# Side-chain swaps in a minibinder against a stress-response A/B barrel protein

The binder covers a helical stretch of its target and the strand beside it, a surface that mixes hydrophobic side chains with serines, threonines and a few charges. The target is a stress-response A/B barrel domain-containing protein from Pentapetalae, possibly just one domain of it.

Target sequence: MANEFKHLVLVKFKGDVVVEDILKGLEKLVQEMDIVKSFVWGKDVESHEMLTQGFTHAIIMTFNSKEDYQTFVSHPNHAGFSTTFATVIDKAVLLDFPAISVKAT

Starting minibinder, 85 residues: SEELERLIREARRLIEEARRAGGPDEELIRRMREFLERVPREGNAGLLAQMMLHHMPPEGEPESWEAMIISLEALLELLEERRRQ

Here is the predicted structure of the unmutated complex.
Amino acid sequence: MANEFKHLVLVKFKGDVVVEDILKGLEKLVQEMDIVKSFVWGKDVESHEMLTQGFTHAIIMTFNSKEDYQTFVSHPNHAGFSTTFATVIDKAVLLDFPAISVKAT
Amino acid sequence: SEELERLIREARRLIEEARRAGGPDEELIRRMREFLERVPREGNAGLLAQMMLHHMPPEGEPESWEAMIISLEALLELLEERRRQ
Repeated sequence: MANEFKHLVLVKFKGDVVVEDILKGLEKLVQEMDIVKSFVWGKDVESHEMLTQGFTHAIIMTFNSKEDYQTFVSHPNHAGFSTTFATVIDKAVLLDFPAISVKAT
Repeated sequence: SEELERLIREARRLIEEARRAGGPDEELIRRMREFLERVPREGNAGLLAQMMLHHMPPEGEPESWEAMIISLEALLELLEERRRQ
């Protein structure tokens, strides 16, 4: 069986950004593209900056394959969103990987 | 700075030539990659340039020429903002 492919983004938004509005834009993009198997995001609830290294939000997308991820990031609508995204963040970490699923809980 | 001005001029040329080409061109793709590698890694321009490099196939054509042009235009705007600071 082929592994699912994960796109993980850690991000720090600029101080004057209405983060919910930005992420709603990403939600709409994801809803328009069937190849995104799941999409979640959340704000970090910890106050320990040394452990978070200043990142405030996480975004996780799941695809059935690396190829589906590549189709998603290559789409002109994604390019439009990502260029806006680049203007409203201070920094990001991107990790893209075929997931190794380990049975737990 | 002089390097920032050179980057801005090359971005404008790449965008203009990419629009004129109307589709993937091997020499333009090579120049785009070389250009992106020269963008300083600091700031939003550096982040966007690294994201663009990450998404480019190591060989062959990008999946969407339009997406590449959109990203280059945004990168140019970020470089121009840095010049104004």

All structures and effects on binding described here are computed predictions, not laboratory measurements. Each design makes its swaps in the current lead, the best binder so far. Residues belong to the binder unless identified as the target's.

## Ala74→Asp and Leu78→Gln

What happens when two nonpolar residues on binder helix 4 become polar?

Result: Predicted binding is weaker. Ala74 rests against target Thr83 and Leu78 grazes target Thr87, whereas the variant cannot be placed reliably. Burying a charge may be costly, but the swaps are not tested separately.

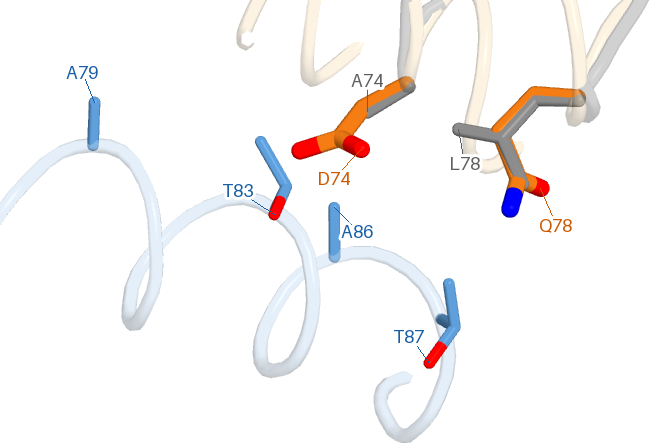
Ala74→Asp and Leu78→Gln overlaid on the earlier pose, with old side chains gray, new ones orange and target residues, including Thr83 and Thr87, blue. The close-ups each come from a single predicted structure, whose polar contacts are dashed; a bond that most other predictions lack is treated as absent in the text.

## Ser71→Gln

How does a longer polar side chain fare on helix 4?

Result: The swap is predicted to be deleterious. Ser71 only brushes target Ala79 and Thr83, and with no dependable pose for the variant, the contacts leave the loss unexplained.

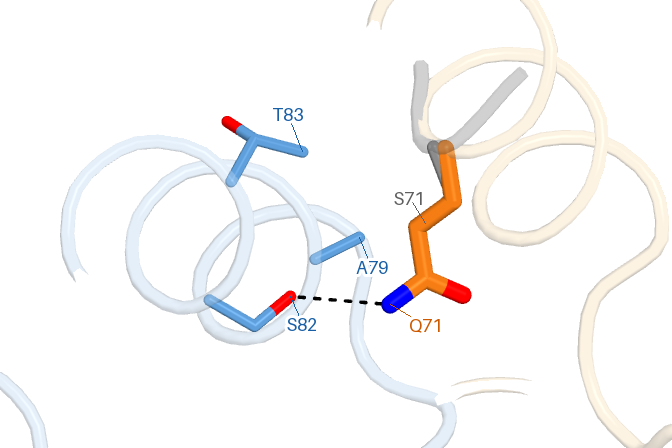
Ser71→Gln beside target Ala79, Ser82 and Thr83.

## His54→Trp and His55→Ser

What if one histidine on helix 3 grows while its neighbour shrinks?

Result: The pair is predicted to be deleterious. In the current lead, His54 hydrogen-bonds to target Asp96 and His55 lies against target Val73. The swaps may disturb either contact, though the variant's placement is uncertain.

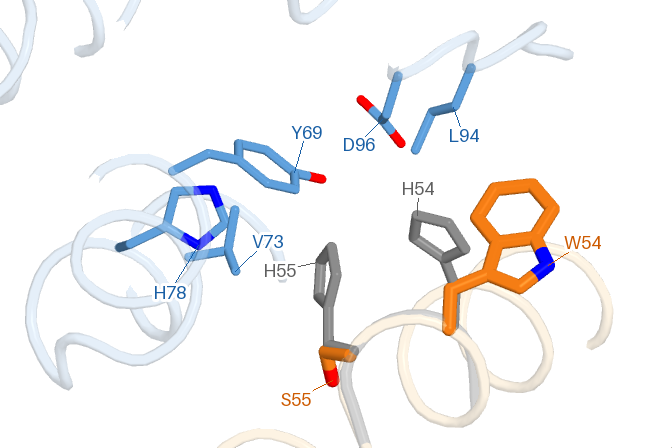
His54→Trp and His55→Ser overlaid on the earlier pose, near target Val73 and Asp96.

## Leu47→Glu

What does a negative charge do at this helix 3 position?

Result: It weakens predicted binding. No convincing complex emerges, but Leu47 normally sits against target Ile89, a hydrocarbon partner that probably cannot repay a carboxylate for the water it sheds.

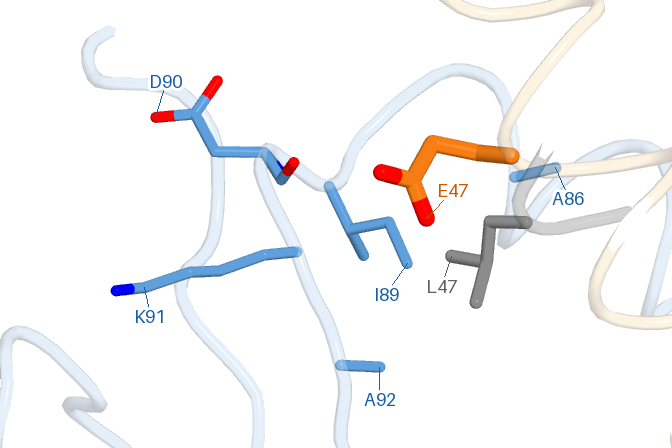
Leu47→Glu near target Ile89, Asp90 and Ala92.

## Met51→Ile and His54→Tyr

How does helix 3 take a branched side chain together with a phenol ring?

Result: Predicted binding is much weaker. Met51 skims target Ser82 and His54 hydrogen-bonds to target Asp96, while their replacements have no trustworthy placement. Either swap could be responsible.

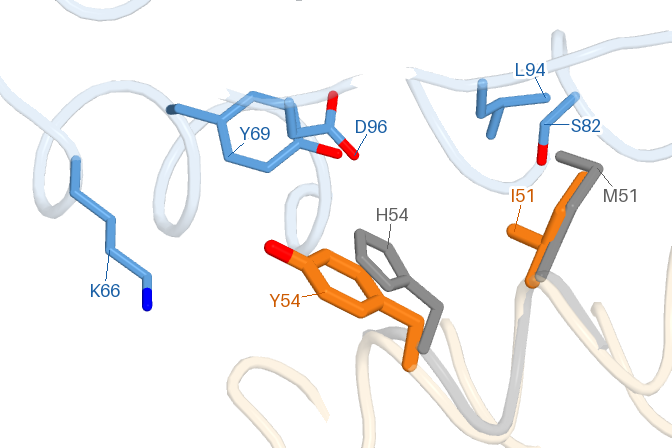
Met51→Ile and His54→Tyr overlaid on the earlier pose, near target Ser82, Leu94 and Asp96.

## Asn44→Trp and His55→Phe

What follows from putting hydrophobic rings in a loop and on helix 3?

Result: The combination is predicted to be strongly deleterious. It removes the Asn44 amide, at a position that hydrogen-bonds to target Lys14, and changes the ring against target Val73. The new pose is too uncertain to show which matters.

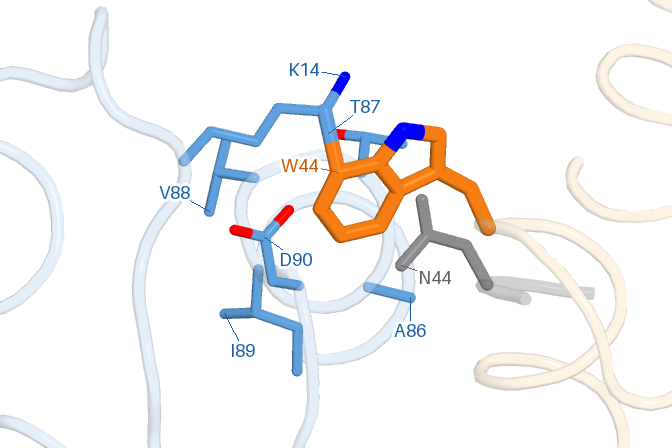
Asn44→Trp near target Lys14, Thr87 and Ile89.

## Asn44→Leu and Met51→Tyr

Suppose the loop takes leucine instead, with tyrosine on helix 3: what then?

Result: Predicted binding weakens, and the binder finds no clear seat. Leucine's side chain cannot hydrogen-bond to target Lys14, a plausible cost. The effect of replacing Met51, which lightly touches target Ser82, is not isolated.

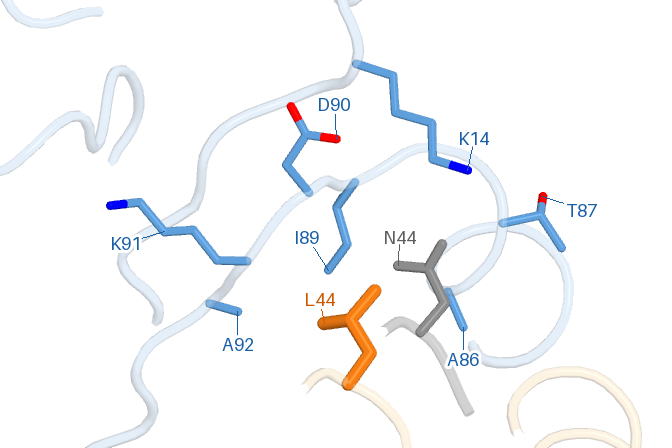
Asn44→Leu near target Lys14, Ala86 and Ile89.

## Met51→Ile and Glu66→Val

What comes of a β-branched residue on each contacting helix?

Result: These swaps are predicted to be deleterious. They replace a glancing contact from Met51 to target Ser82 and a closer one from Glu66 to target Pro76, leaving the pose unresolved. β-branched residues tend to suit helices poorly, which may contribute.

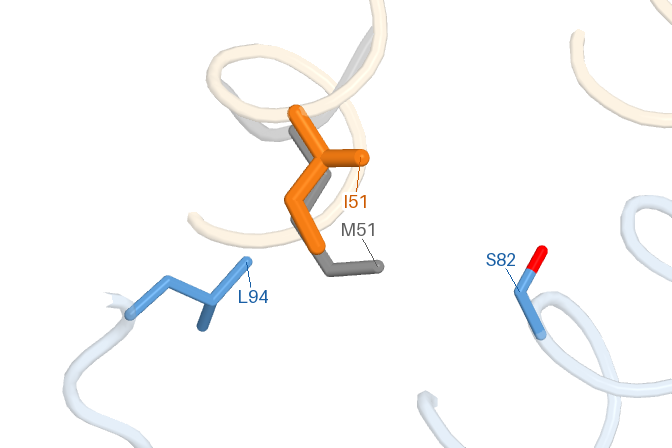
Met51→Ile overlaid on the earlier pose, near target Ser82 and Leu94.

## Ser71→Tyr

How does an aromatic ring compare with this small serine?

Result: Predicted binding is stronger, and this design replaces the starting binder as the current lead. Where serine hardly reaches the target, Tyr71 lies against target Ala79 and Ser82 and hydrogen-bonds to target His78 and the backbone of target Val73. Its broad ring and distant hydroxyl probably bridge a gap.

Elsewhere, His55 gains target Tyr69, while Leu47 leaves target Ile89 and the hydrogen bonds to target Lys14 and Asp96 disappear.

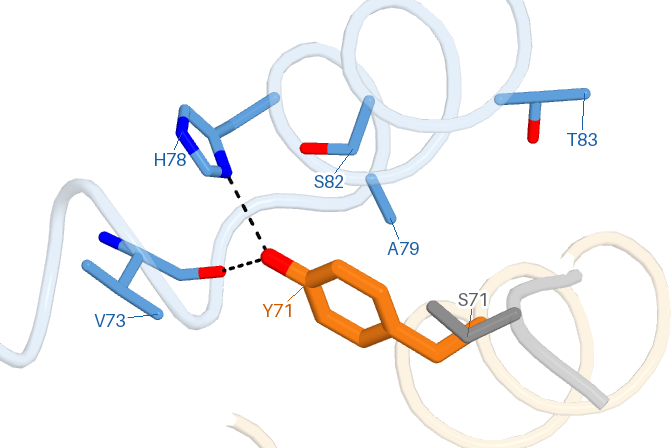
Ser71→Tyr among target Val73, His78, Ala79 and Ser82.

## Leu47→Ile and Met51→Phe

What does reshaping two hydrophobic residues a helical turn apart do?

Result: The pair is predicted to be strongly beneficial, and both swaps join the current lead. As the binder shifts, position 47 moves from target Ala92 and Leu94 to target Ala86 and Ile89. Met51 only grazes target Val73 and Leu94, but Phe51 nestles against target Phe85, Ala86 and Ile89. Together, the new side chains appear to form a compact hydrophobic cluster.

Asn44 also regains its hydrogen bond to target Lys14 and Leu48 reaches target Thr83, although His55 leaves target Tyr69.

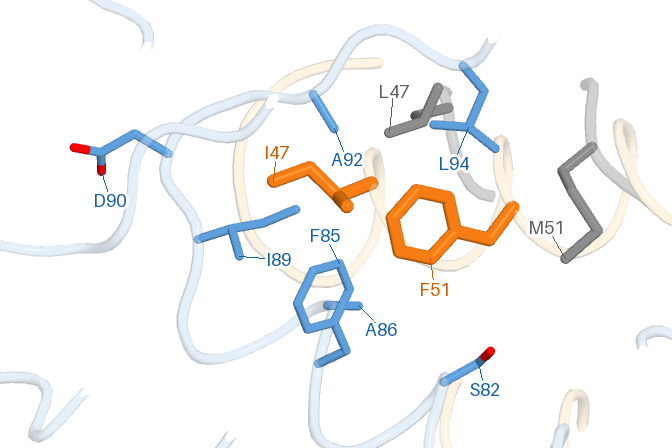
Leu47→Ile and Met51→Phe near target Phe85, Ala86 and Ile89.

## Ile47→Phe and Phe51→Met

What if the ring moves one turn earlier and methionine returns?

Result: Predicted binding is far weaker. Phe47 reaches target Ile89, Ala92 and Leu94, but Met51 merely brushes target Leu94, and Asn44 loses target Lys14 and Thr87. Neither swapped residue now covers target Phe85 or Ala86, suggesting that the ring's location matters.

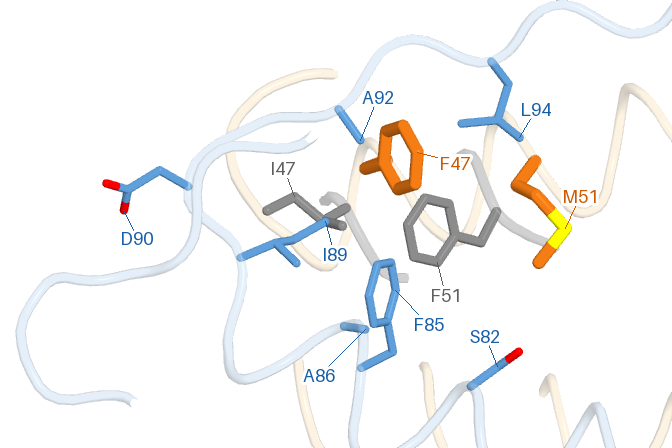
Ile47→Phe and Phe51→Met near target Phe85, Ile89, Ala92 and Leu94.

## Phe51→Gln

How does an amide compare with the ring at position 51?

Result: This single swap is predicted to be highly deleterious. Gln51 meets target Leu94 instead of target Phe85, Ala86 and Ile89, and Ile47 loses target Ala86. A flexible, polar side chain probably cannot hold the hydrophobic cluster together.

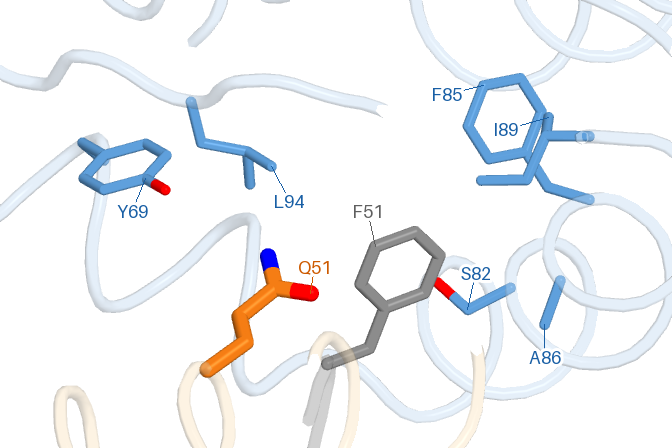
Phe51→Gln near target Phe85, Ala86, Ile89 and Leu94.

## His54→Arg and Tyr71→Gln

What is the effect of a positive charge on helix 3 with an amide on helix 4?

Result: The pair is predicted to be about neutral, so the current lead stays. Arg54 keeps the contact with target Leu94, hydrogen-bonds to its backbone, and forms a salt bridge with target Asp96 in place of histidine's hydrogen bond. Gln71 gives up tyrosine's contact with target Ser82 but hydrogen-bonds to target Thr83 and the backbone of target Ala79.

Meanwhile, Glu66 and Ile70 leave target Pro76. The polar gains and packing losses may cancel.

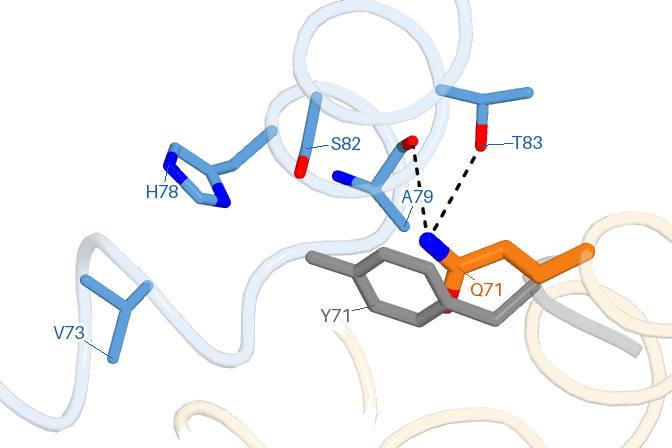
Tyr71→Gln beside target Ala79, Ser82 and Thr83.

## Ala67→Leu

What does extra hydrophobic bulk do here on helix 4?

Result: It makes predicted binding much weaker. Ala67 lightly touches target residues Ser74 to Pro76 and Ala79. Leucine presses on target Ser74 and Ala79, while Ser64, Glu66 and Ile70 all lose target Pro76. The larger side chain may act as a wedge.

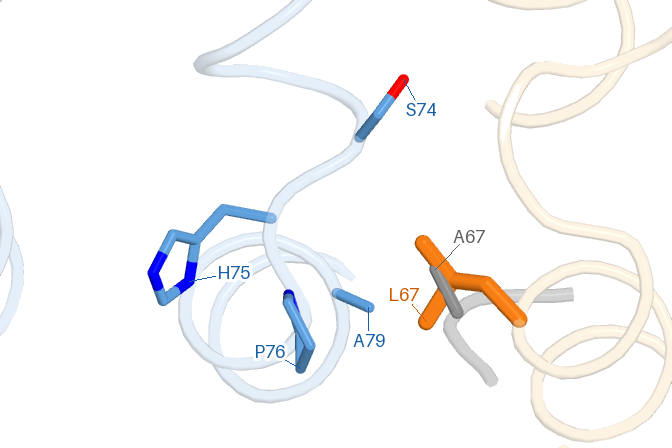
Ala67→Leu beside target Ser74, His75, Pro76 and Ala79.

## Leu48→Lys and Ile70→Ala

How does the binder respond when one hydrophobic residue gains a charge and another is shortened?

Result: Predicted binding falls sharply, with no reliable pose. Leu48 covers target Thr83 and Ala86, and Ile70 covers target Pro76 and Ala79. Lost nonpolar packing is a likely cause, though each swap's share is unknown.

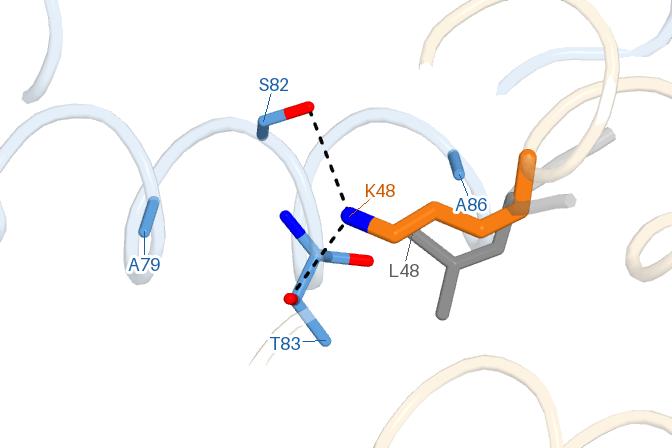
Leu48→Lys near target Thr83 and Ala86.

## His55→Asp and Gly60→Pro

What happens with an acid on helix 3 and proline in the following loop?

Result: The pair is predicted to be beneficial, and both swaps enter the current lead. Asp55 keeps histidine's contact with target Val73 but not with target His78. Neither residue at position 60 touches the target steadily. Pro57 gains target Ser74 and Asn44 adds hydrogen bonds to the backbone of target Ala86 and Ile89, while Glu63 loses its hold on target Gln70 and Ser74.

Proline may stiffen the loop, but neither swap can be credited alone.

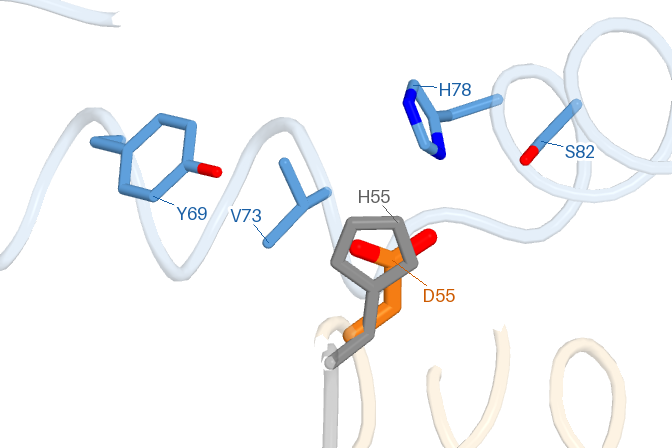
His55→Asp near target Tyr69, Val73 and His78.

## Glu63→Ala and Ile70→Phe

What does helix 4 make of losing a charge and gaining a ring?

Result: Predicted binding is weaker. Position 63 remains marginal to the interface. Unlike isoleucine, Phe70 misses target Pro76, lying instead across target Ala79, Gly80 and Thr83. Ala67 also loses target Pro76 and Pro57 loses target Ser74, so this end of the interface may loosen.

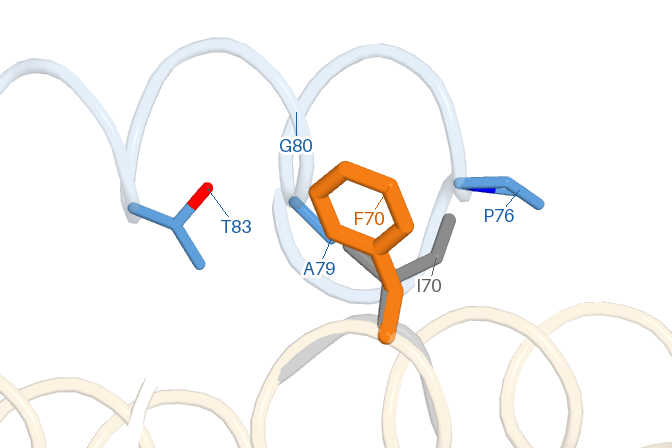
Ile70→Phe near target Pro76, Ala79, Gly80 and Thr83.

## Asn44→Leu

How does this loop swap fare on its own?

Result: It is predicted to be strongly deleterious. Leucine still touches target Thr87, but asparagine's hydrogen bonds to target Lys14 and the backbone of target Ala86 and Ile89 vanish, and Leu78 leaves target Thr87. Since the side chains are similar in size, the missing amide is the likely cause.

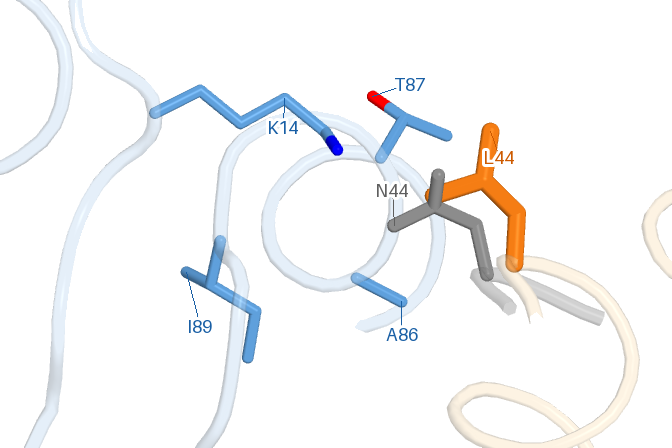
Asn44→Leu beside target Lys14, Ala86, Thr87 and Ile89.

## The design with Leu47→Ile, Met51→Phe, His55→Asp, Gly60→Pro and Ser71→Tyr

These swaps give the best design overall, with predicted binding far stronger than at the start and a confidently modelled interface.

Final sequence: SEELERLIREARRLIEEARRAGGPDEELIRRMREFLERVPREGNAGILAQFMLHDMPPEPEPESWEAMIIYLEALLELLEERRRQ

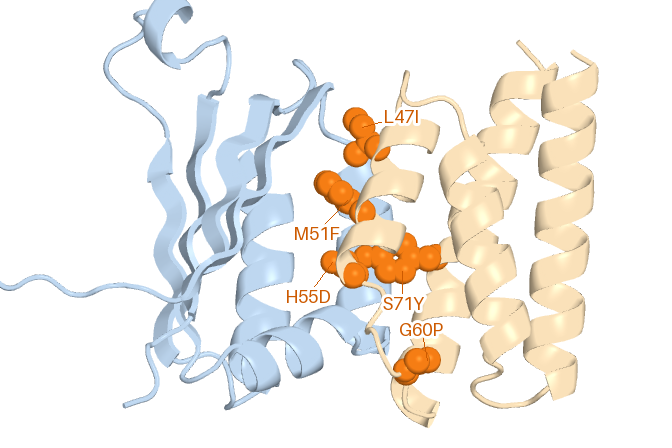
The final complex, with the target pale blue, the binder pale orange and side chains that differ from the start as orange spheres.

## What this target wants from a binder

The predictions favor a hydrophobic centre over target Phe85, Ala86 and Ile89, supplied by Phe51 with Ile47 and Leu48 alongside. On helix 4, they favor tyrosine at 71 against target Ala79, Ser82 and Thr83, with a small residue at 67 and isoleucine at 70 beside target Pro76. Glutamine at 71 depends on context: it fares worse than serine in the starting binder, yet holds level with tyrosine later when paired with Arg54.

Around this centre, they favor polar partners: asparagine at 44 for target Lys14 and the nearby backbone, and histidine or possibly arginine at 54 for target Asp96. Asp55 and Pro60 are supported only as a pair.

They disfavor glutamate at 47, glutamine at 51, moving the ring from 51 to 47, bulk at 67 and a hydrophobic residue at 44. Charges at 48 and 74 also look unfavorable, though that evidence comes only from paired swaps.